Q: The target is a putative bacterial pterin-4-alpha-carbinolamine dehydratase, and the binder is a nanobody.

Target sequence: MPRLDEQRIAELLAGLEGWQRQGDAIVKEFRCGDFSGSVRFVARVAEVADQLNHHPDVEISWDRVRLSLTTHSQGGLTERDFELARRIDELAAE

Starting nanobody: EVQLVESGGGLVQAGGSLRLFCAASGFTFDYSFSSWLRQAPGKRREWVALILPDGDTEYADSVKDRFTISRDNAKNTVSLQMNSLKPEDTAIYFCARFAILSEGPIYWVRPYWGQGTQVTVSS

Modelled complex:
Amino acid sequence: MPRLDEQRIAELLAGLEGWQRQGDAIVKEFRCGDFSGSVRFVARVAEVADQLNHHPDVEISWDRVRLSLTTHSQGGLTERDFELARRIDELAAE
Amino acid sequence: EVQLVESGGGLVQAGGSLRLFCAASGFTFDYSFSSWLRQAPGKRREWVALILPDGDTEYADSVKDRFTISRDNAKNTVSLQMNSLKPEDTAIYFCARFAILSEGPIYWVRPYWGQGTQVTVSS
């Protein structure tokens, strides 16, 4: 899956809520109540990531989870990153 | 080097049982969550079972009440007991382990995957 150009990234990002561009990645922070909640959220994210065979970089700060999506093999953002972001948002809304 | 090695796969008749093991070396998974996934020929990979750091478990609907995931921290292993096996359970089974590591006030999640073990259930 090829790297996206800047116009396409802007279009896809505009269709998401709360995701922000940081360099070659998009990032979003989720509030999970406590550390146990953060771990449970990350485990659910991992399930989705495994199904898509595409995984985020994950950082936990107590009750907050920061997810960073990029396609490392392409050195930037691809359609897969945005598909994963949409699936993560659906998961978080449940 | 961190390695996960699955074992316990094989050929079994429908209705039978198998126990899969996932042995880790090069890293001790003290605080982690772990899962089993499977991939049948021509199909997408699907998750099967999950065990959380506190010991809580979750299962895919297709394997509920037949499969049990467990963890032995002393042996640094995760296992999957599979009972009442069906031909549709035929797949390569993969172990995934997710280390939760601290670096100052931040915890990082590091994923590791095994190479898989074949399970074949004959009718």

What site does the nanobody cover?

A: It sits on a target helix running through Phe35, Val39, Ala43 and Asp50, and on the neighboring strand from Val58 to Ser61. Numbering is sequential along each chain, with no antibody scheme. All structures and binding changes here are computed predictions, not laboratory measurements. Each trial is compared with the baseline, the best design so far.

Q: Is it correct to say that I100V outperforms the starting design?

A: No, it is predicted to underperform. Ile100, in the binder's CDR3 loop, rests against target Val39. Valine is one carbon smaller and may fill that space less well, but the variant has no reliable pose to confirm this.

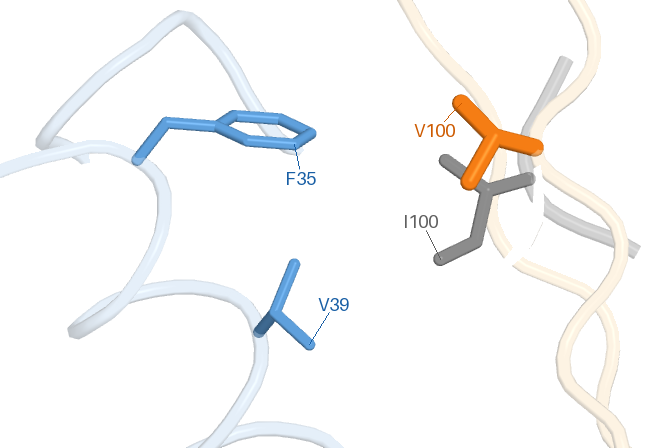
I100V is shown near target Phe35 and Val39, with the old side chain gray, the new one orange and target residues blue. Each close-up shows one of several predicted models, with close polar atoms joined by dashes; the text goes by what most predictions agree on, which may be fewer bonds.

Q: Does F98D reduce affinity?

A: Yes, predicted affinity decreases. Phe98 in CDR3 lies against target Ala46. The variant's placement is uncertain, but aspartate plausibly gives up that packing while bringing negative charge near target Asp50.

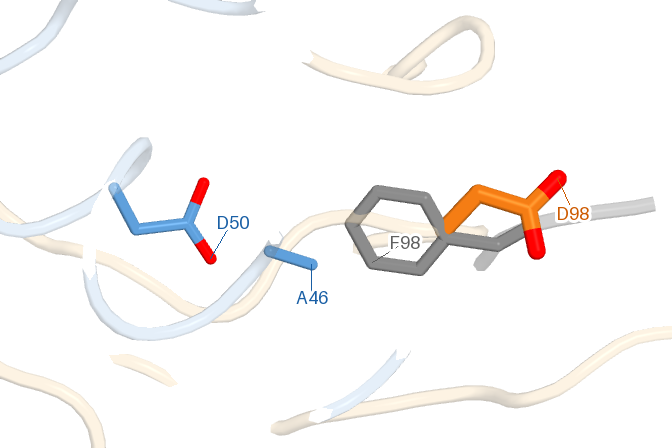
F98D is overlaid on the earlier pose, beside target Ala46 and Asp50.

Q: Does Y107L weaken binding?

A: Yes, it is expected to. Tyr107 in CDR3 touches target Phe35 and Ile60, and forms a backbone hydrogen bond with the latter. Leucine yields no dependable pose, perhaps because it cannot replace the broad aromatic surface.

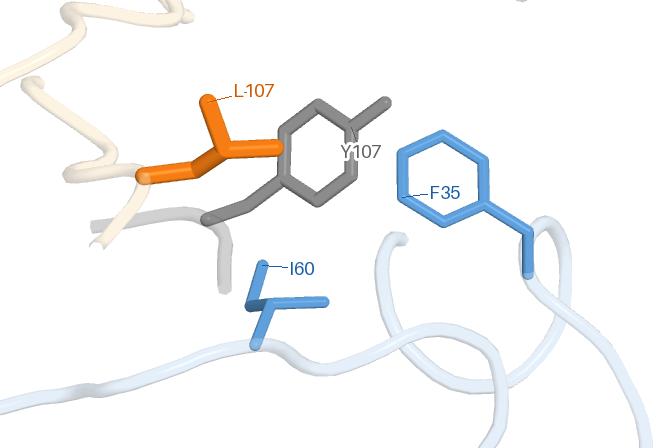
Y107L is shown with target Phe35 and Ile60.

Q: What is your best estimate: does D54S strengthen, weaken or preserve binding?

A: It weakens it, by this prediction. Asp54 in CDR2 forms a salt bridge with target Arg40. Neutral serine cannot pair charges, a likely cost, though how this variant sits is unclear.

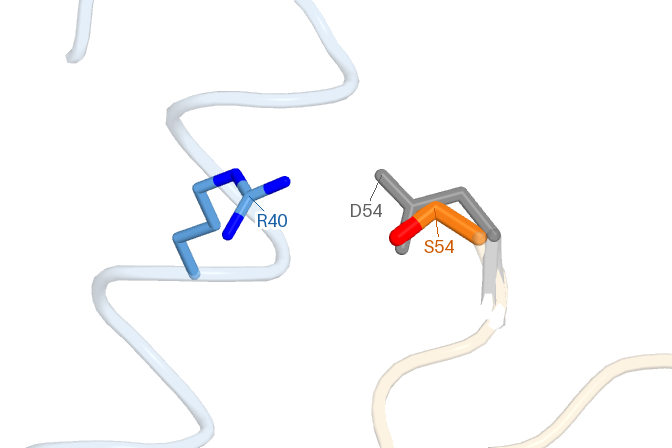
D54S is overlaid on the earlier pose, beside target Arg40.

Q: If F33N were made, would binding suffer?

A: Yes, modelled binding would suffer. Phe33 in CDR1 covers target Val42, Ala43 and Ala46. The variant cannot be placed with confidence, and small, polar asparagine is probably a poor match for that nonpolar patch.

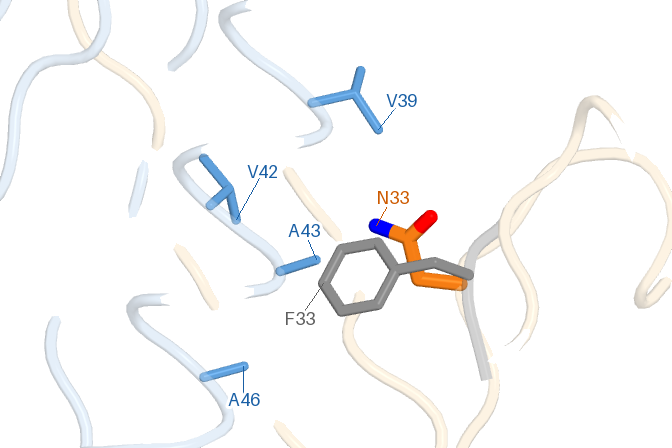
F33N is overlaid on the earlier pose, with target Val39, Val42, Ala43 and Ala46.

Q: True or false: W108R strengthens binding.

A: True, predicted binding improves greatly. Trp108 in CDR3 leans on target Glu59. Arginine keeps that contact and adds a salt bridge, which likely explains the gain, even though binder Tyr107 stops packing against target Ile60. This variant becomes the baseline.

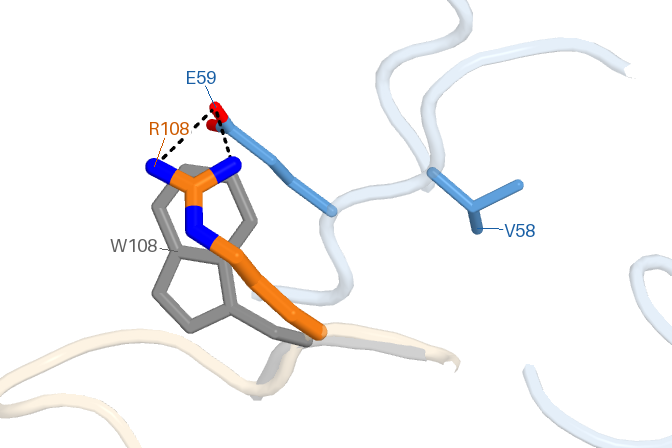
W108R is shown with target Val58 and Glu59.

Q: Is it correct that adding F98R outperforms this baseline?

A: Correct, it is predicted to do better. Like phenylalanine, arginine contacts target Ala46, and it also reaches target Asp50 with a salt bridge. Together with the aspartate result, this suggests the position suits a long side chain with a positive tip. The baseline now carries W108R and F98R.

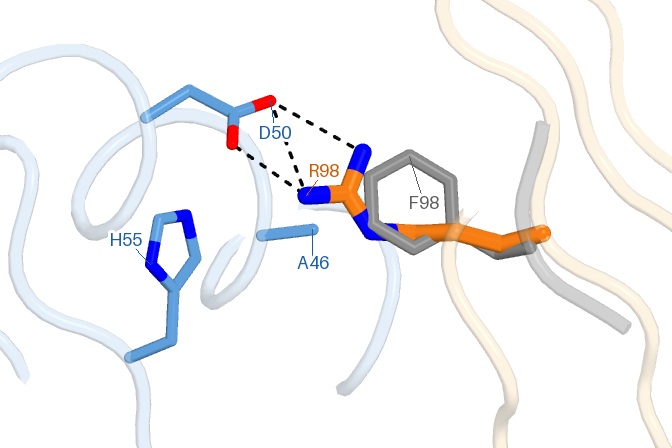
F98R is shown with target Ala46, Asp50 and His55.

Q: Does Y107I reduce affinity?

A: Yes, computed affinity falls sharply. Binder Tyr107 still meets target Phe35 and bonds to the backbone of Ile60, whereas isoleucine leaves the pose unresolved. With both leucine and isoleucine falling short, hydrophobicity alone seems no substitute for tyrosine.

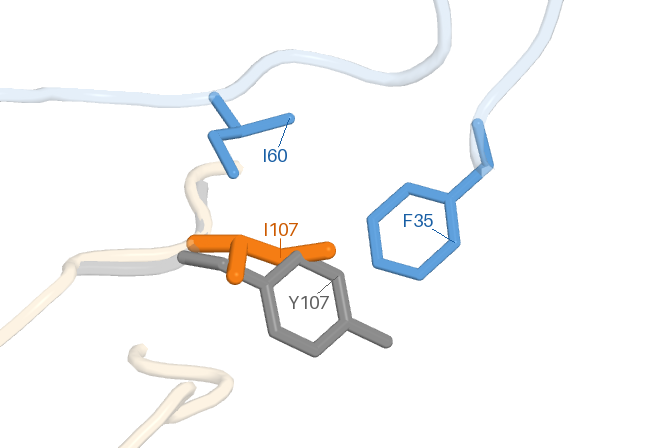
Y107I is shown with target Phe35 and Ile60.

Q: Does E58N weaken binding?

A: No, predicted binding looks unaffected. In the baseline, Glu58 of CDR2 pairs with target Arg40 but lies near the like charge of target Glu47. Asparagine loses the salt bridge and only grazes Glu47, so lost attraction and relieved repulsion may cancel. Framework Trp113 also trades target His55 for Asp50. The mutation is not kept.

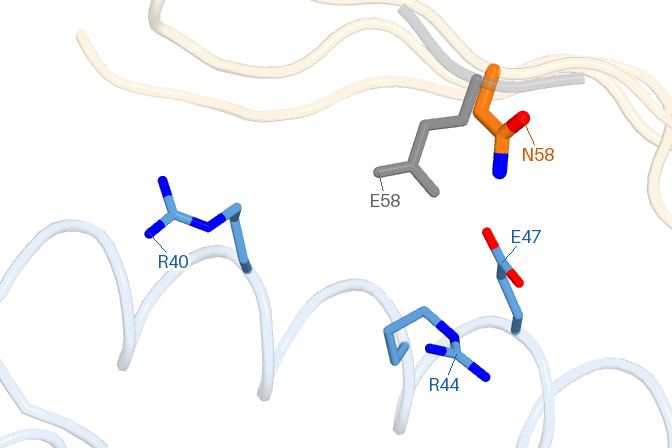
E58N is shown with target Arg40, Arg44 and Glu47.

Q: Would you estimate that Y31I strengthens, weakens or preserves binding?

A: It preserves it, by the computed estimate. Tyrosine and isoleucine both contact target Phe35 from this CDR1 position, so a ring seems optional here. Binder Trp113 loses its contact with target His55 at no evident cost. The baseline keeps Tyr31.

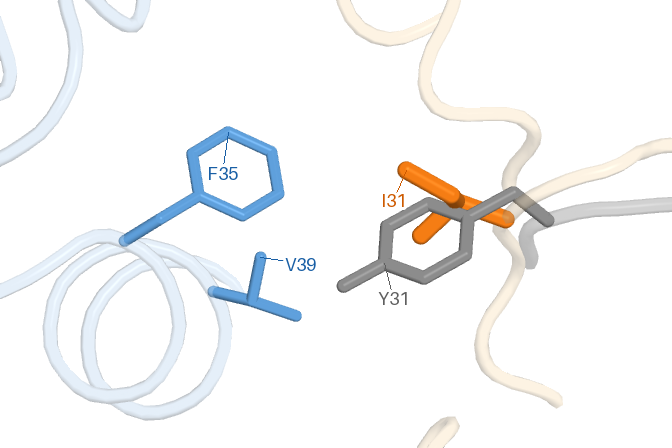
Y31I is shown with target Phe35 and Val39.

Q: Would binding suffer with R108P?

A: Yes, it is predicted to suffer badly, and no trustworthy pose emerges. Proline cannot make arginine's salt bridge to target Glu59. Its constrained backbone may also distort CDR3 where it runs along the target strand.

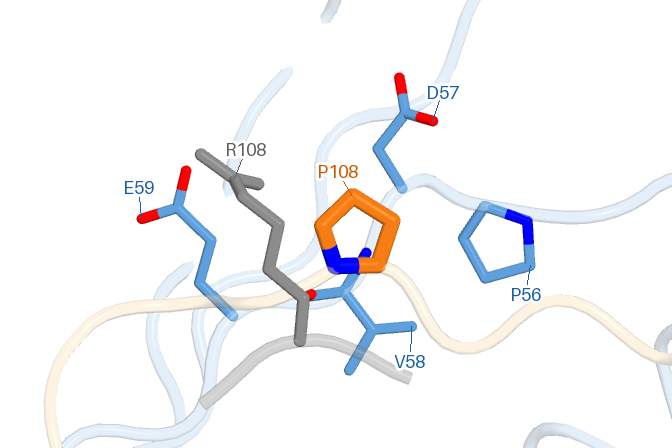
R108P is overlaid on the earlier pose, with target Pro56, Asp57, Val58 and Glu59.

Q: True or false: R108K strengthens binding.

A: False; modelled binding is essentially unchanged. Lysine retains both the packing and the salt bridge with target Glu59, while binder Trp113 gains a contact with target Asp50. Either long, positive side chain appears to serve, and Arg108 stays in the baseline.

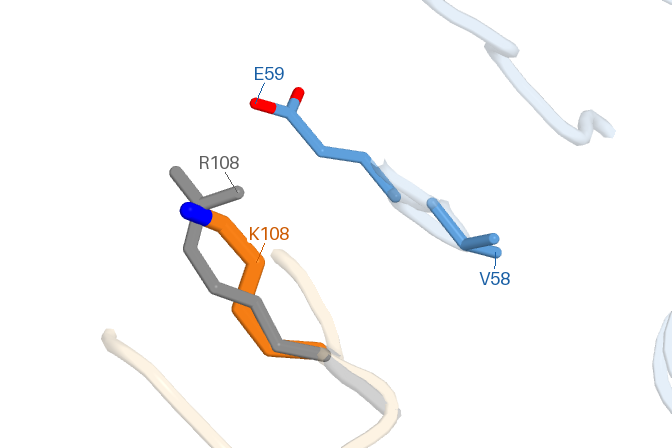
R108K is shown with target Val58 and Glu59.

Q: Is it fair to say that R108S outperforms the baseline?

A: No, it is predicted to underperform by a wide margin. Serine loses the packing and salt bridge with target Glu59 and merely brushes target Val58. Since serine lacks proline's backbone constraint, this points to the side chain's reach and charge as important in themselves.

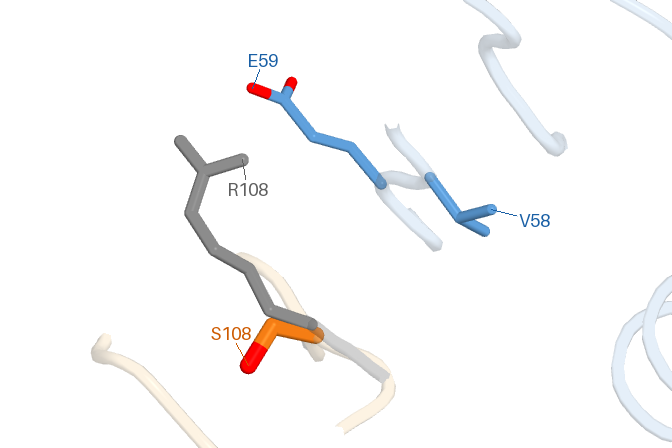
R108S is shown with target Val58 and Glu59.

Q: Does V109Y lower affinity?

A: Yes, expected affinity drops steeply. Val109 in CDR3 nestles against target Val42 and Val58, between helix and strand. Tyrosine touches both and adds target Ala46, but binder Arg98 loses its own contact with that alanine. The larger ring may crowd the site, so an added contact need not help.

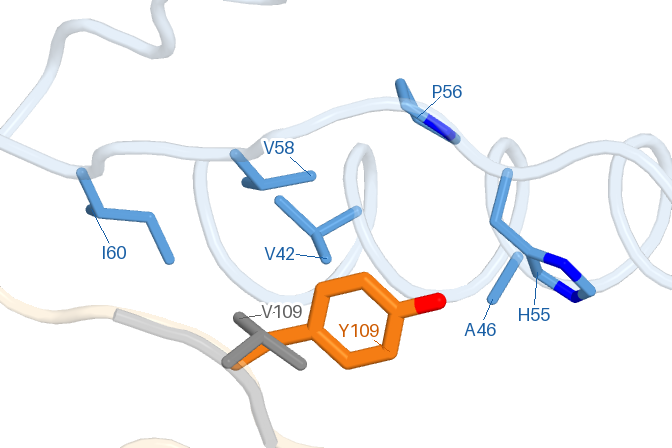
V109Y is shown with target Val42, Ala46, His55, Pro56, Val58 and Ile60.

Q: Does F33M weaken binding?

A: No, computed binding looks steady. Methionine keeps target Val42 and Ala43 and exchanges Ala46 for Val39. Binder Val109 also gains a backbone hydrogen bond to target Val58 and packing against Ile60, with no net benefit. Set beside asparagine, this suggests that position 33 needs nonpolar bulk more than a ring. The baseline retains Phe33.

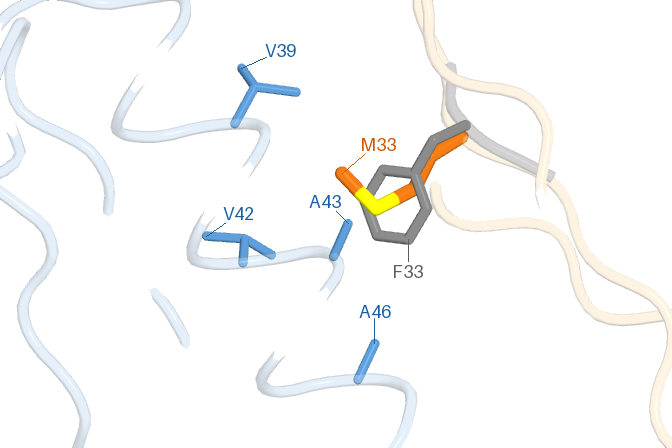
F33M is shown with target Val39, Val42, Ala43 and Ala46.

Q: What is your estimate for P105A: stronger, weaker or preserved binding?

A: Much weaker, by this prediction. Pro105 in CDR3 only skims target Ser61, and alanine hardly reaches target Val58, so these contacts do not explain the drop. Binder Trp113 also loses target His55, but that happens in neutral trials too. Proline may be holding the loop in a useful shape.

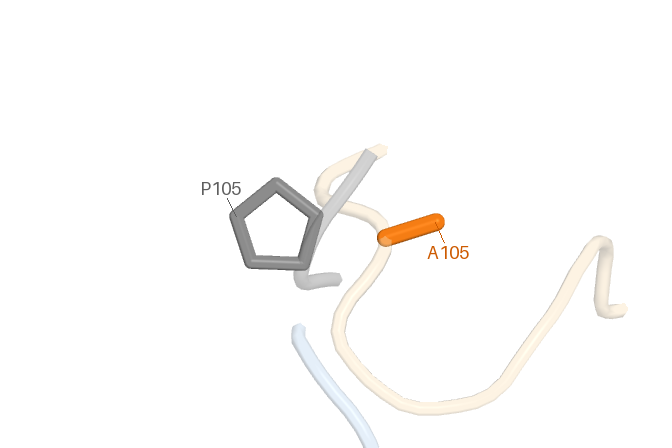
P105A is shown with the old binder overlaid on the new pose and no target residue close enough to draw.

Q: Which design is best overall?

A: The one carrying W108R and F98R. It is predicted to bind far better than the start, and its modelled interface is confident.

Final sequence: EVQLVESGGGLVQAGGSLRLFCAASGFTFDYSFSSWLRQAPGKRREWVALILPDGDTEYADSVKDRFTISRDNAKNTVSLQMNSLKPEDTAIYFCARRAILSEGPIYRVRPYWGQGTQVTVSS

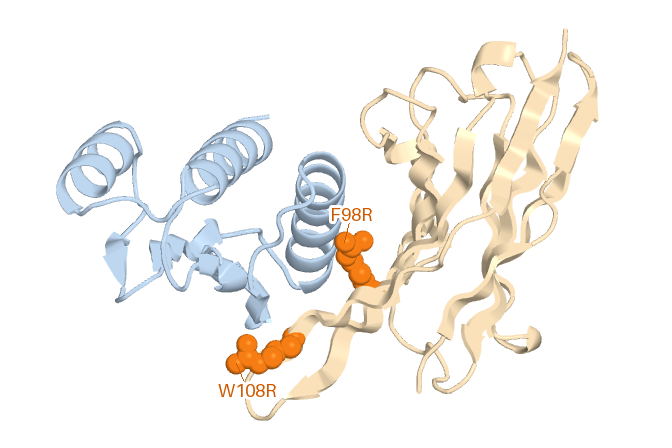
The whole final complex is shown with the target pale blue, the binder pale orange and the mutated side chains, Arg98 and Arg108, as orange spheres.

Q: What does this target want from a binder?

A: The predictions favor nonpolar packing on the helix, combined with long, positive side chains facing acidic residues. That means arginine at binder position 98 for target Asp50, and arginine or lysine at binder position 108 for target Glu59.

For packing, they favor a binder with phenylalanine or methionine at 33, isoleucine at 100, tyrosine at 107 and compact valine at 109, with Pro105 possibly shaping CDR3. Binder position 31 tolerates isoleucine, and 58 tolerates asparagine. Acidic CDR2 residues meet target Arg40: binder Asp54 and Asp56 at the start, Asp56 and Glu58 in the final design.

In the binder, the predictions disfavor aspartate at 98, asparagine at 33, serine at 54, and serine or proline at 108. They also argue against trimming Ile100, swapping Tyr107 for a branched aliphatic residue, putting a large ring at 109, or replacing Pro105 just because it makes so little contact.